# Editing a minibinder against a bacterial molybdopterin oxidoreductase

Target, molybdopterin oxidoreductase (possibly a single domain): METKNMTCVVCPRGCALTVTVEDGKILSVTGNTCKRGAAYAEAELLRPERMLTSTVTVEDRRRMLAVRTRSAIPKDKIFDAMRVLYGTRVSAPVQIGDVIVADVCGTGVDVIASESLA

Starting binder: DKDREFIELAIIVLKNLLKYLDDKEDEGEMSEETKYLIKEMFRNVVEEVLEKSDDKKLKRLFIKMFRKFFKFLKKKATVKKMKKLLKSFIKKLQ

Co-folded model of the target and the binder:
């Protein structure tokens, strides 16, 4: 039996959650004030993947372009993906859905534009 | 060493958020699209720190910053005021 402490970041309460786990199974979640906190704990423990939302630099302009991963990527790839995107540059025009970085960090997942820029 | 990387990442994210906001209108309430983007970018950093840092003081600092940031987003926040908040976070991390 293992106790994990985590902070729910779904809302501004920032509930301190205590999660009891055994054999990869959640036995209890305490510290949550609503169902979203318990669901958050379950998702974090059972699915080691996250969506990544970020920005990339627009070449020859003083602005950023919103991007996101097409689907969730492994949590242990998030830091590396963030570093790749902060070094990534694109040129206008860009349309929503355009692939900005293919197969980010070897995940098999593309990073796409989440906004258009003329 | 590892904690310094998290601080450096956070500063980069905050600076990129400021740069993203520079292209937005300073007055009036931030758009829902802008609120979503900046919330998710900051959440990404906070989640990395909470998951991977062993420094309890660093974790508490990021939780405090996230709580303040998130409460501010729920209010009628302007781009100008959000930029001021983000600059204060950078100063605190430096």

Nothing here is measured: every structure and every effect on binding is a prediction.

## V13A

V13, on the binder's first helix, rests against target Y86. Grafting V13A onto the starting design improves its predicted grip, and this variant becomes the baseline.

Alanine still reaches Y86, while binder N44 gains a hydrogen bond to the backbone of target M51 and binder E48 meets target M82. The smaller side chain may let the neighbouring helix settle closer.

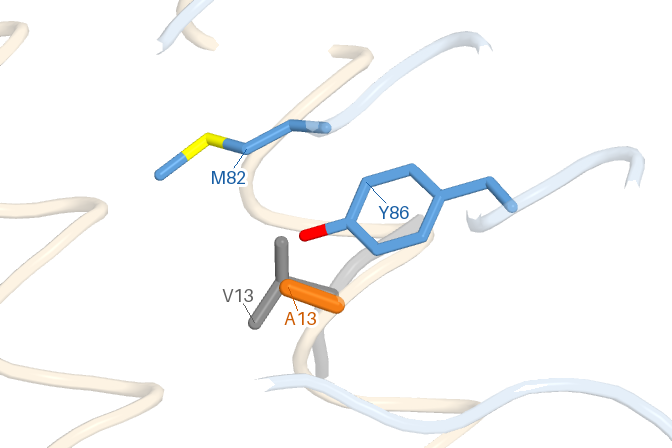
V13A beside target M82 and Y86, with the old side chain gray, the new one orange and target residues blue. Throughout, dashed lines are the polar contacts of just the one model drawn; the discussion ignores those that don't recur across predictions.

## L9Y, E47K, R67N

Binder L9 lies against target F79, M82 and Y86. E47 pairs with target R50 but sits near target E44, and R67 hydrogen-bonds to the target backbone at R13 and G14. Bearing these edits, the binder is predicted to bind less strongly, so the baseline stays.

Y9 trades M82 for R83, and N67 bonds to P12 instead. K47 pairs with E44 but faces R50, exchanging one repulsion for another. Binder N44 also loses both backbone bonds, which may contribute.

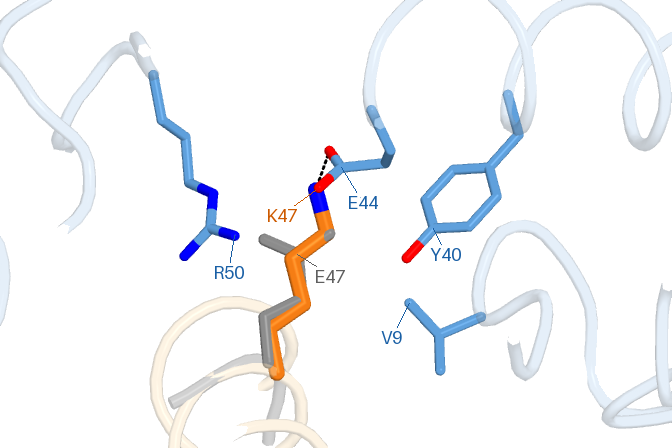
E47K with target V9, Y40, E44 and R50.

## K19W, L50K, I63H

Binder K19 touches target M64, L50 grazes target T7 and V9, and I63 leans on T7. The prediction is that these edits make it bind far worse, and they are dropped.

W19 adds target R62 and K50 hydrogen-bonds to T7, but H63 makes no lasting contact. Replacing two hydrophobic residues with polar ones may disturb the packing of the binder's second and third helices.

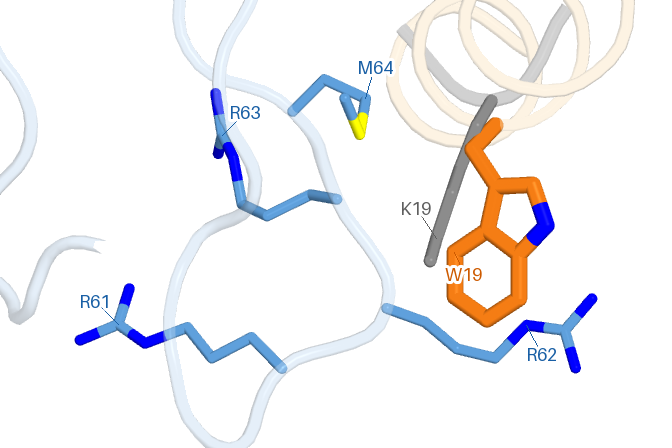
K19W with target R61, R62, R63 and M64.

## E5Q, E40Q, V45A

Binder E5 brushes target F79, E40 sits against target T53, and V45 skims target M82 and Y86. Against the baseline, predicted binding is about a tie, so nothing is carried forward.

Q40 keeps T53, suggesting that this contact needs no charge. Q5 and A45 remain marginal to the interface.

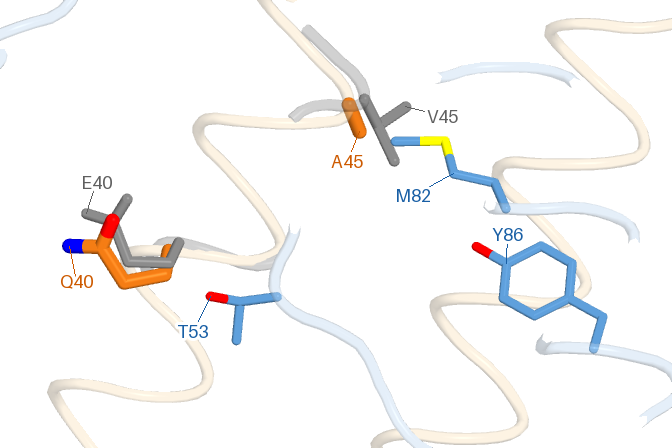
E40Q and V45A with target T53, M82 and Y86.

## F6K, N16F, E48D

Binder F6 contacts target F79, and N16 contacts target M64. E48 forms a salt bridge with target R50 and lies along I78 and M82. Grafting on these edits greatly loosens the modelled grip, and the baseline stands.

F16 adds Y86, but K6 leaves F79 and the shorter D48 gives up its old partners, touching only F79. Losing both an aromatic contact and a salt bridge could explain the drop.

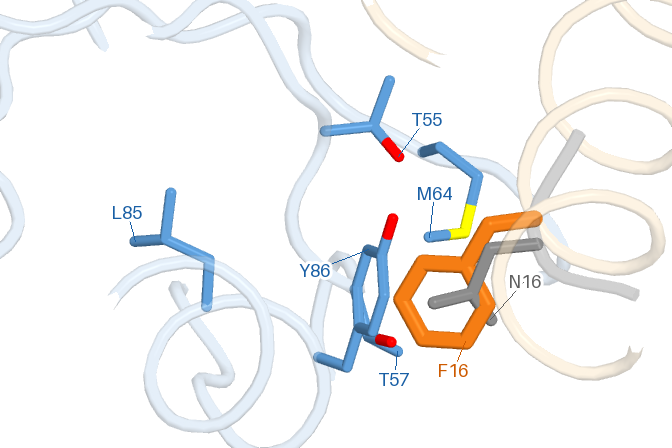
N16F with target T55, T57, M64, L85 and Y86.

## E5R, N44K, E51K

Binder E5 grazes target F79. N44 touches target L52 and hydrogen-bonds to the backbone of M51 and T53, while E51 pairs with target R50 close to target E44. With these edits the binder is expected to bind much less strongly, so none is kept.

R5 contacts F79 and K51 pairs with target E44, but K44 turns to I78 and M82 without the backbone bonds. Binder E47 loses its bridge to R50 as well. The added positive charge probably suits the R50 area poorly.

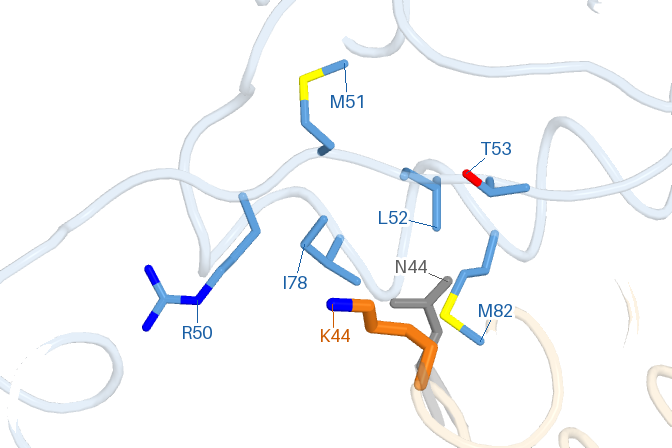
N44K with target R50, M51, L52, T53, I78 and M82.

## N44Y

This edit alone replaces the binder asparagine that bonds to the backbone of target M51 and T53. N44Y makes it bind worse in the model, and the baseline is retained.

Tyrosine keeps both bonds and adds I78 and M82, yet binder E40 and M41 lose T53, and binder L9 loses M82. The ring probably takes up room its neighbours need.

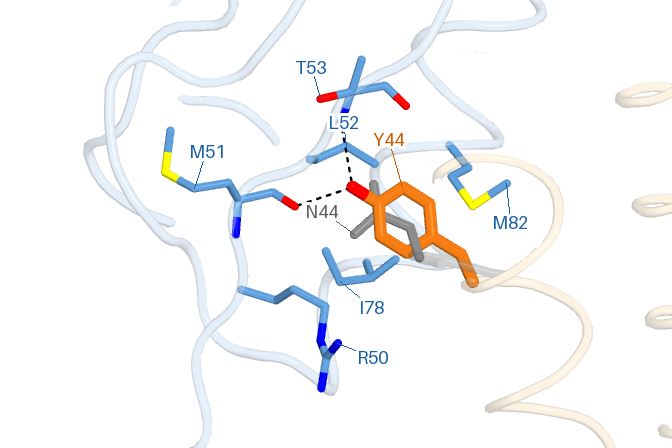
N44Y with target R50, M51, L52, T53, I78 and M82.

## E33K, V45G, E51D, R67K

Binder E33 has no regular target partner, and V45 skims target M82 and Y86. E51 bridges to target R50, and R67 bonds to the backbone of target R13 and G14. In predicted binding, the advantage goes to the variant, which becomes the baseline with all four edits.

K33 brushes S114 and E115, G45 grazes M82, D51 preserves the bridge, and K67 touches P12 while still bonding to R13. Binder Y20 gains a hydrogen bond to E115. These modest changes do not single out a cause.

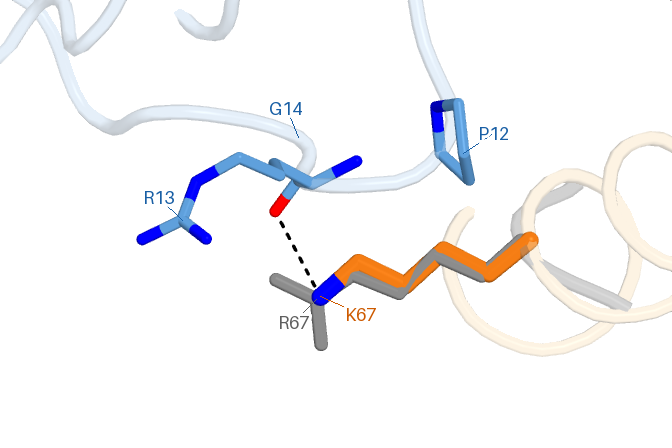
R67K with target P12, R13 and G14.

## K24S, R43F, E47I

Binder K24 just reaches target E115, and R43 bonds to the backbone of target V9. E47 touches V9, bridges to R50 and hydrogen-bonds to Y40. Grafting these edits onto the baseline loosens its computed grip, and they are set aside.

S24 loses touch with the target. F43 and I47 lie against V9 and R50 respectively, but their side chains cannot make the former polar bonds, and binder N44 loses its backbone bonds too. Nonpolar contact seems a poor substitute here.

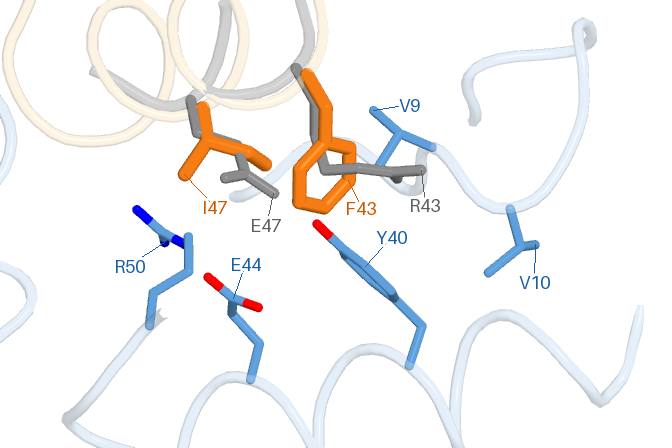
E47I and R43F with target V9, V10, Y40, E44 and R50.

## L9M, M41N, R43L, K74V

Binder L9 contacts target F79 and Y86, M41 covers target T53 and S54, R43 bonds to the backbone of target V9, and K74 brushes target P12. This variant is predicted to bind far less strongly, leaving the baseline in place.

The binder shifts position. M9 touches R83 and Y86, N41 bonds to the M51 backbone, and L43 and V74 have no stable partners. Binder N44 again loses its bonds, so disruption along the second helix is a plausible cause.

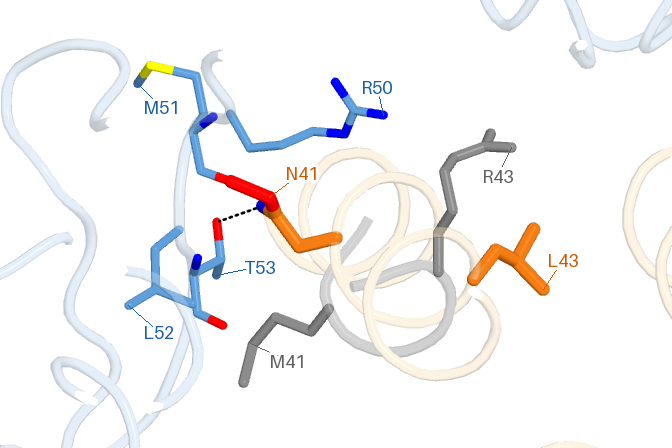
M41N and R43L with target R50, M51, L52 and T53, the old binder overlaid on the new pose.

## L9W, E48F, F66L

Binder L9 rests on target F79 and Y86. E48 bridges to target R50 and touches I78, F79 and M82, while F66 meets target V9. These edits make it bind worse by prediction, and none is adopted.

W9 adds R83, but F48 keeps only F79 and L66 no longer holds V9. Binder N44 also loses L52 and its bond to T53. The new rings may fit too poorly to offset these losses.

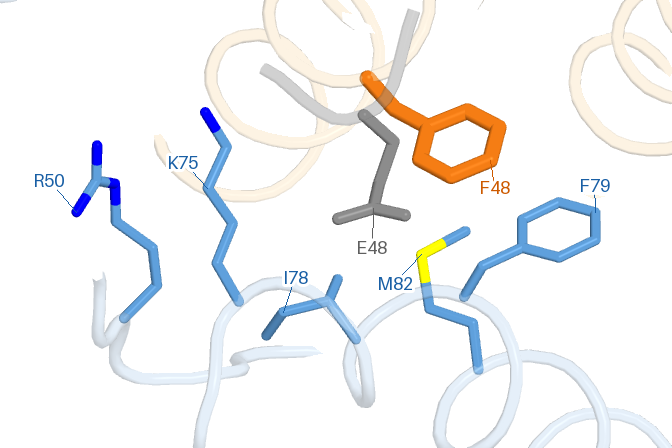
E48F with target R50, K75, I78, F79 and M82.

## F70L

F70, on the binder's third helix, covers target V10, C11 and P12. F70L and the baseline come out roughly level in predicted binding, so F70 stays.

Leucine gives up V10 but retains C11 and P12, suggesting that this loop accepts a hydrophobic partner without a ring.

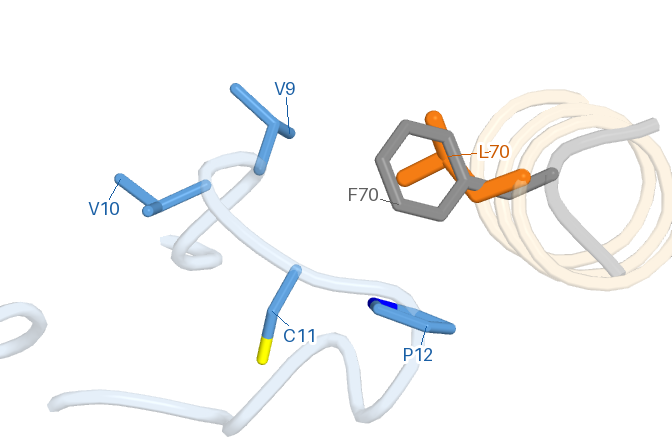
F70L with target V9, V10, C11 and P12.

## K33S

Binder K33 only brushes target S114 and E115. Grafting K33S onto the baseline leaves its modelled grip about the same, and K33 remains.

Serine makes no consistent contact, so the lysine's light touch probably contributed little to the earlier four-edit gain.

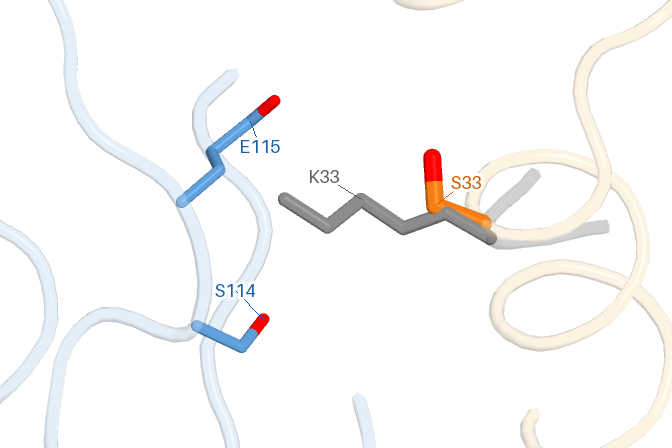
K33S with target S114 and E115.

## L9M, K19I, D22E

Binder L9 touches target F79 and Y86, K19 touches target M64, and D22 has no settled partner. Bearing these edits, the binder is predicted to bind more strongly, and all three enter the baseline.

Flexible M9 spans F79, M82, R83 and Y86. I19 lies along R62, R63 and M64, and the longer E22 forms a salt bridge with R62. Any of these could help; L9M also appeared in a variant that fared far worse, so its own contribution is unclear.

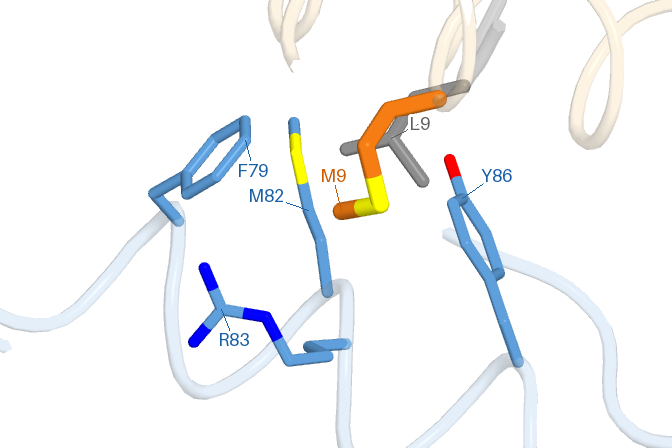
L9M with target F79, M82, R83 and Y86.

## Y20G, K33N, E47D, K74A

Binder Y20 lies against target M64 and hydrogen-bonds to E115, which K33 brushes. E47 engages target V9, Y40 and R50, and K74 touches target P12. The computed verdict is that these edits make it bind far worse, so the baseline holds.

G20 scarcely reaches M64, N33 and A74 have no firm contacts, and D47 keeps only the R50 bridge. Glycine removes a large contact surface and may also destabilize the first helix.

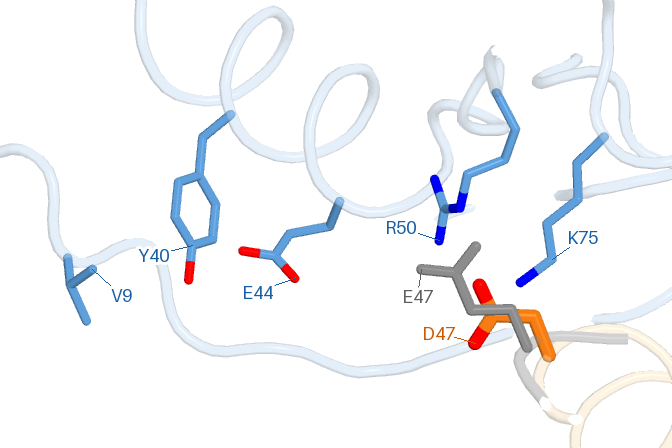
E47D with target V9, Y40, E44, R50 and K75.

## E47D

Here the only edit is to binder E47, the partner of target V9, Y40 and R50. Predicted binding is essentially tied with the baseline, which keeps E47.

Aspartate loses V9 and Y40 but holds the R50 bridge and no longer sits near target E44, although binder E48 loses its own bridge. Charge seems to matter more than length, and the previous variant's drop probably involves its other edits.

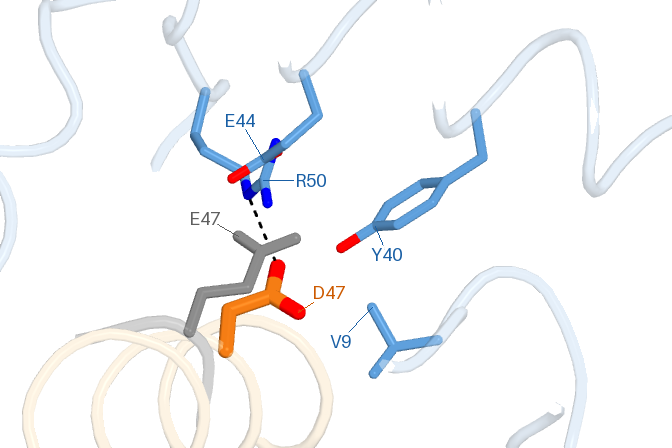
E47D with target V9, Y40, E44 and R50.

## V46L

Binder V46 grazes target V9. Grafting on V46L leaves the expected grip much as it was, and the edit is not kept.

Leucine meets V9 more fully, while binder E48 loses its bridge to target R50. The two changes may cancel.

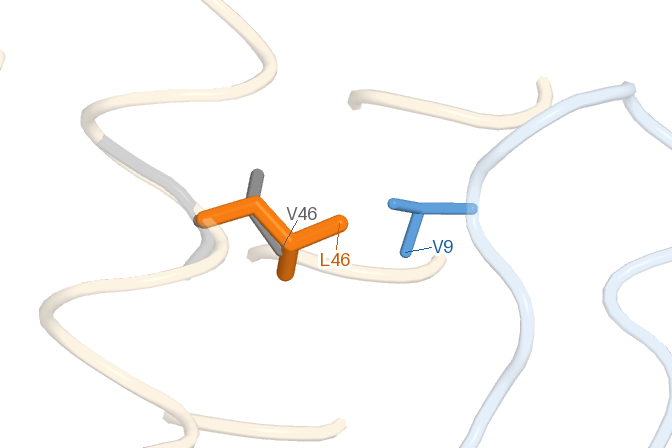
V46L with target V9.

## E5K, A13N, N16P

Binder E5 touches target F79 and bridges to R83, A13 skims target Y86, and N16 contacts target M64. With these edits, the binder is predicted to bind far less strongly, and they are discarded.

K5 keeps F79 but cannot pair with R83, N13 meets M82, and P16 touches M64 and Y86. Proline may distort the first helix, consistent with binder M9 losing Y86 and binder E22 losing close contact with R62.

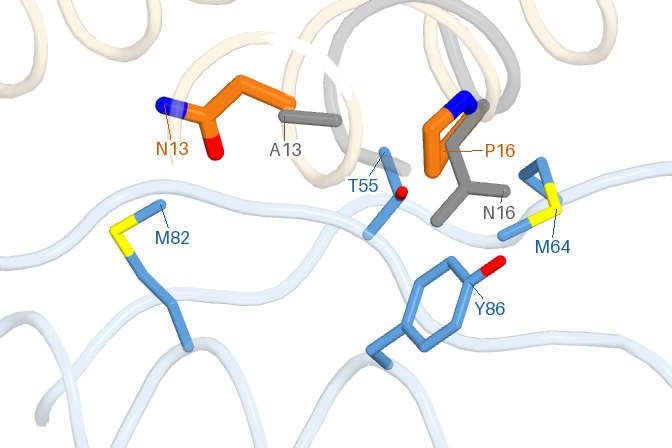
N16P and A13N with target T55, M64, M82 and Y86.

## The final design

The best design carries L9M, V13A, K19I, D22E, E33K, V45G, E51D and R67K. It is predicted to bind far better than the start, with a confidently modelled interface.

Final binder: DKDREFIEMAIIALKNLLIYLEDKEDEGEMSEKTKYLIKEMFRNGVEEVLDKSDDKKLKRLFIKMFKKFFKFLKKKATVKKMKKLLKSFIKKLQ

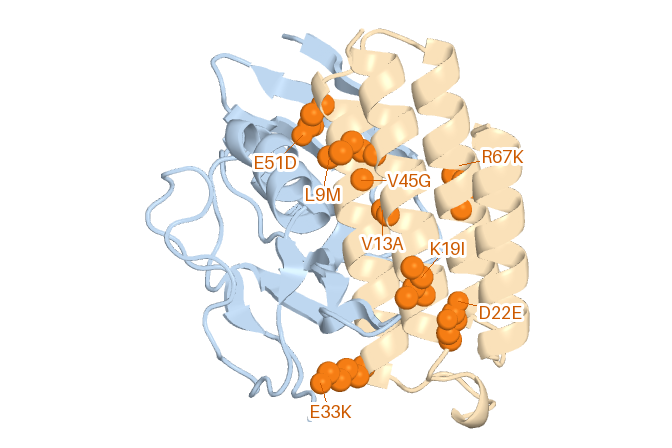
The final complex, with the target pale blue, the binder pale orange and side chains that differ from the start as orange spheres.

## What this target wants

The predictions favor hydrophobic side chains at binder 6, 9 and 12 against target F79, M82 and Y86, with a small alanine at 13. Further along, I19 and Y20 cover target M64, and acidic binder residues 5, 22 and 23 meet target R83, R62 and R63.

On the second helix, they favor M41 against target T53 and S54, R43 bonding to the backbone of target V9, and a compact N44 bonding to that of M51 and T53. Acids at binder 47, 48 and 51 surround target R50, and either glutamate or aspartate serves at 47. The third helix supplies hydrophobic cover for target T7, V9 and P12 through I63, F66 and either phenylalanine or leucine at 70.

The predictions argue against bulk at binder 44. With less certainty, because the edits came in groups, they also disfavor lysines near target R50, removing polar groups at binder 43 and 47, proline at 16 and glycine at 20.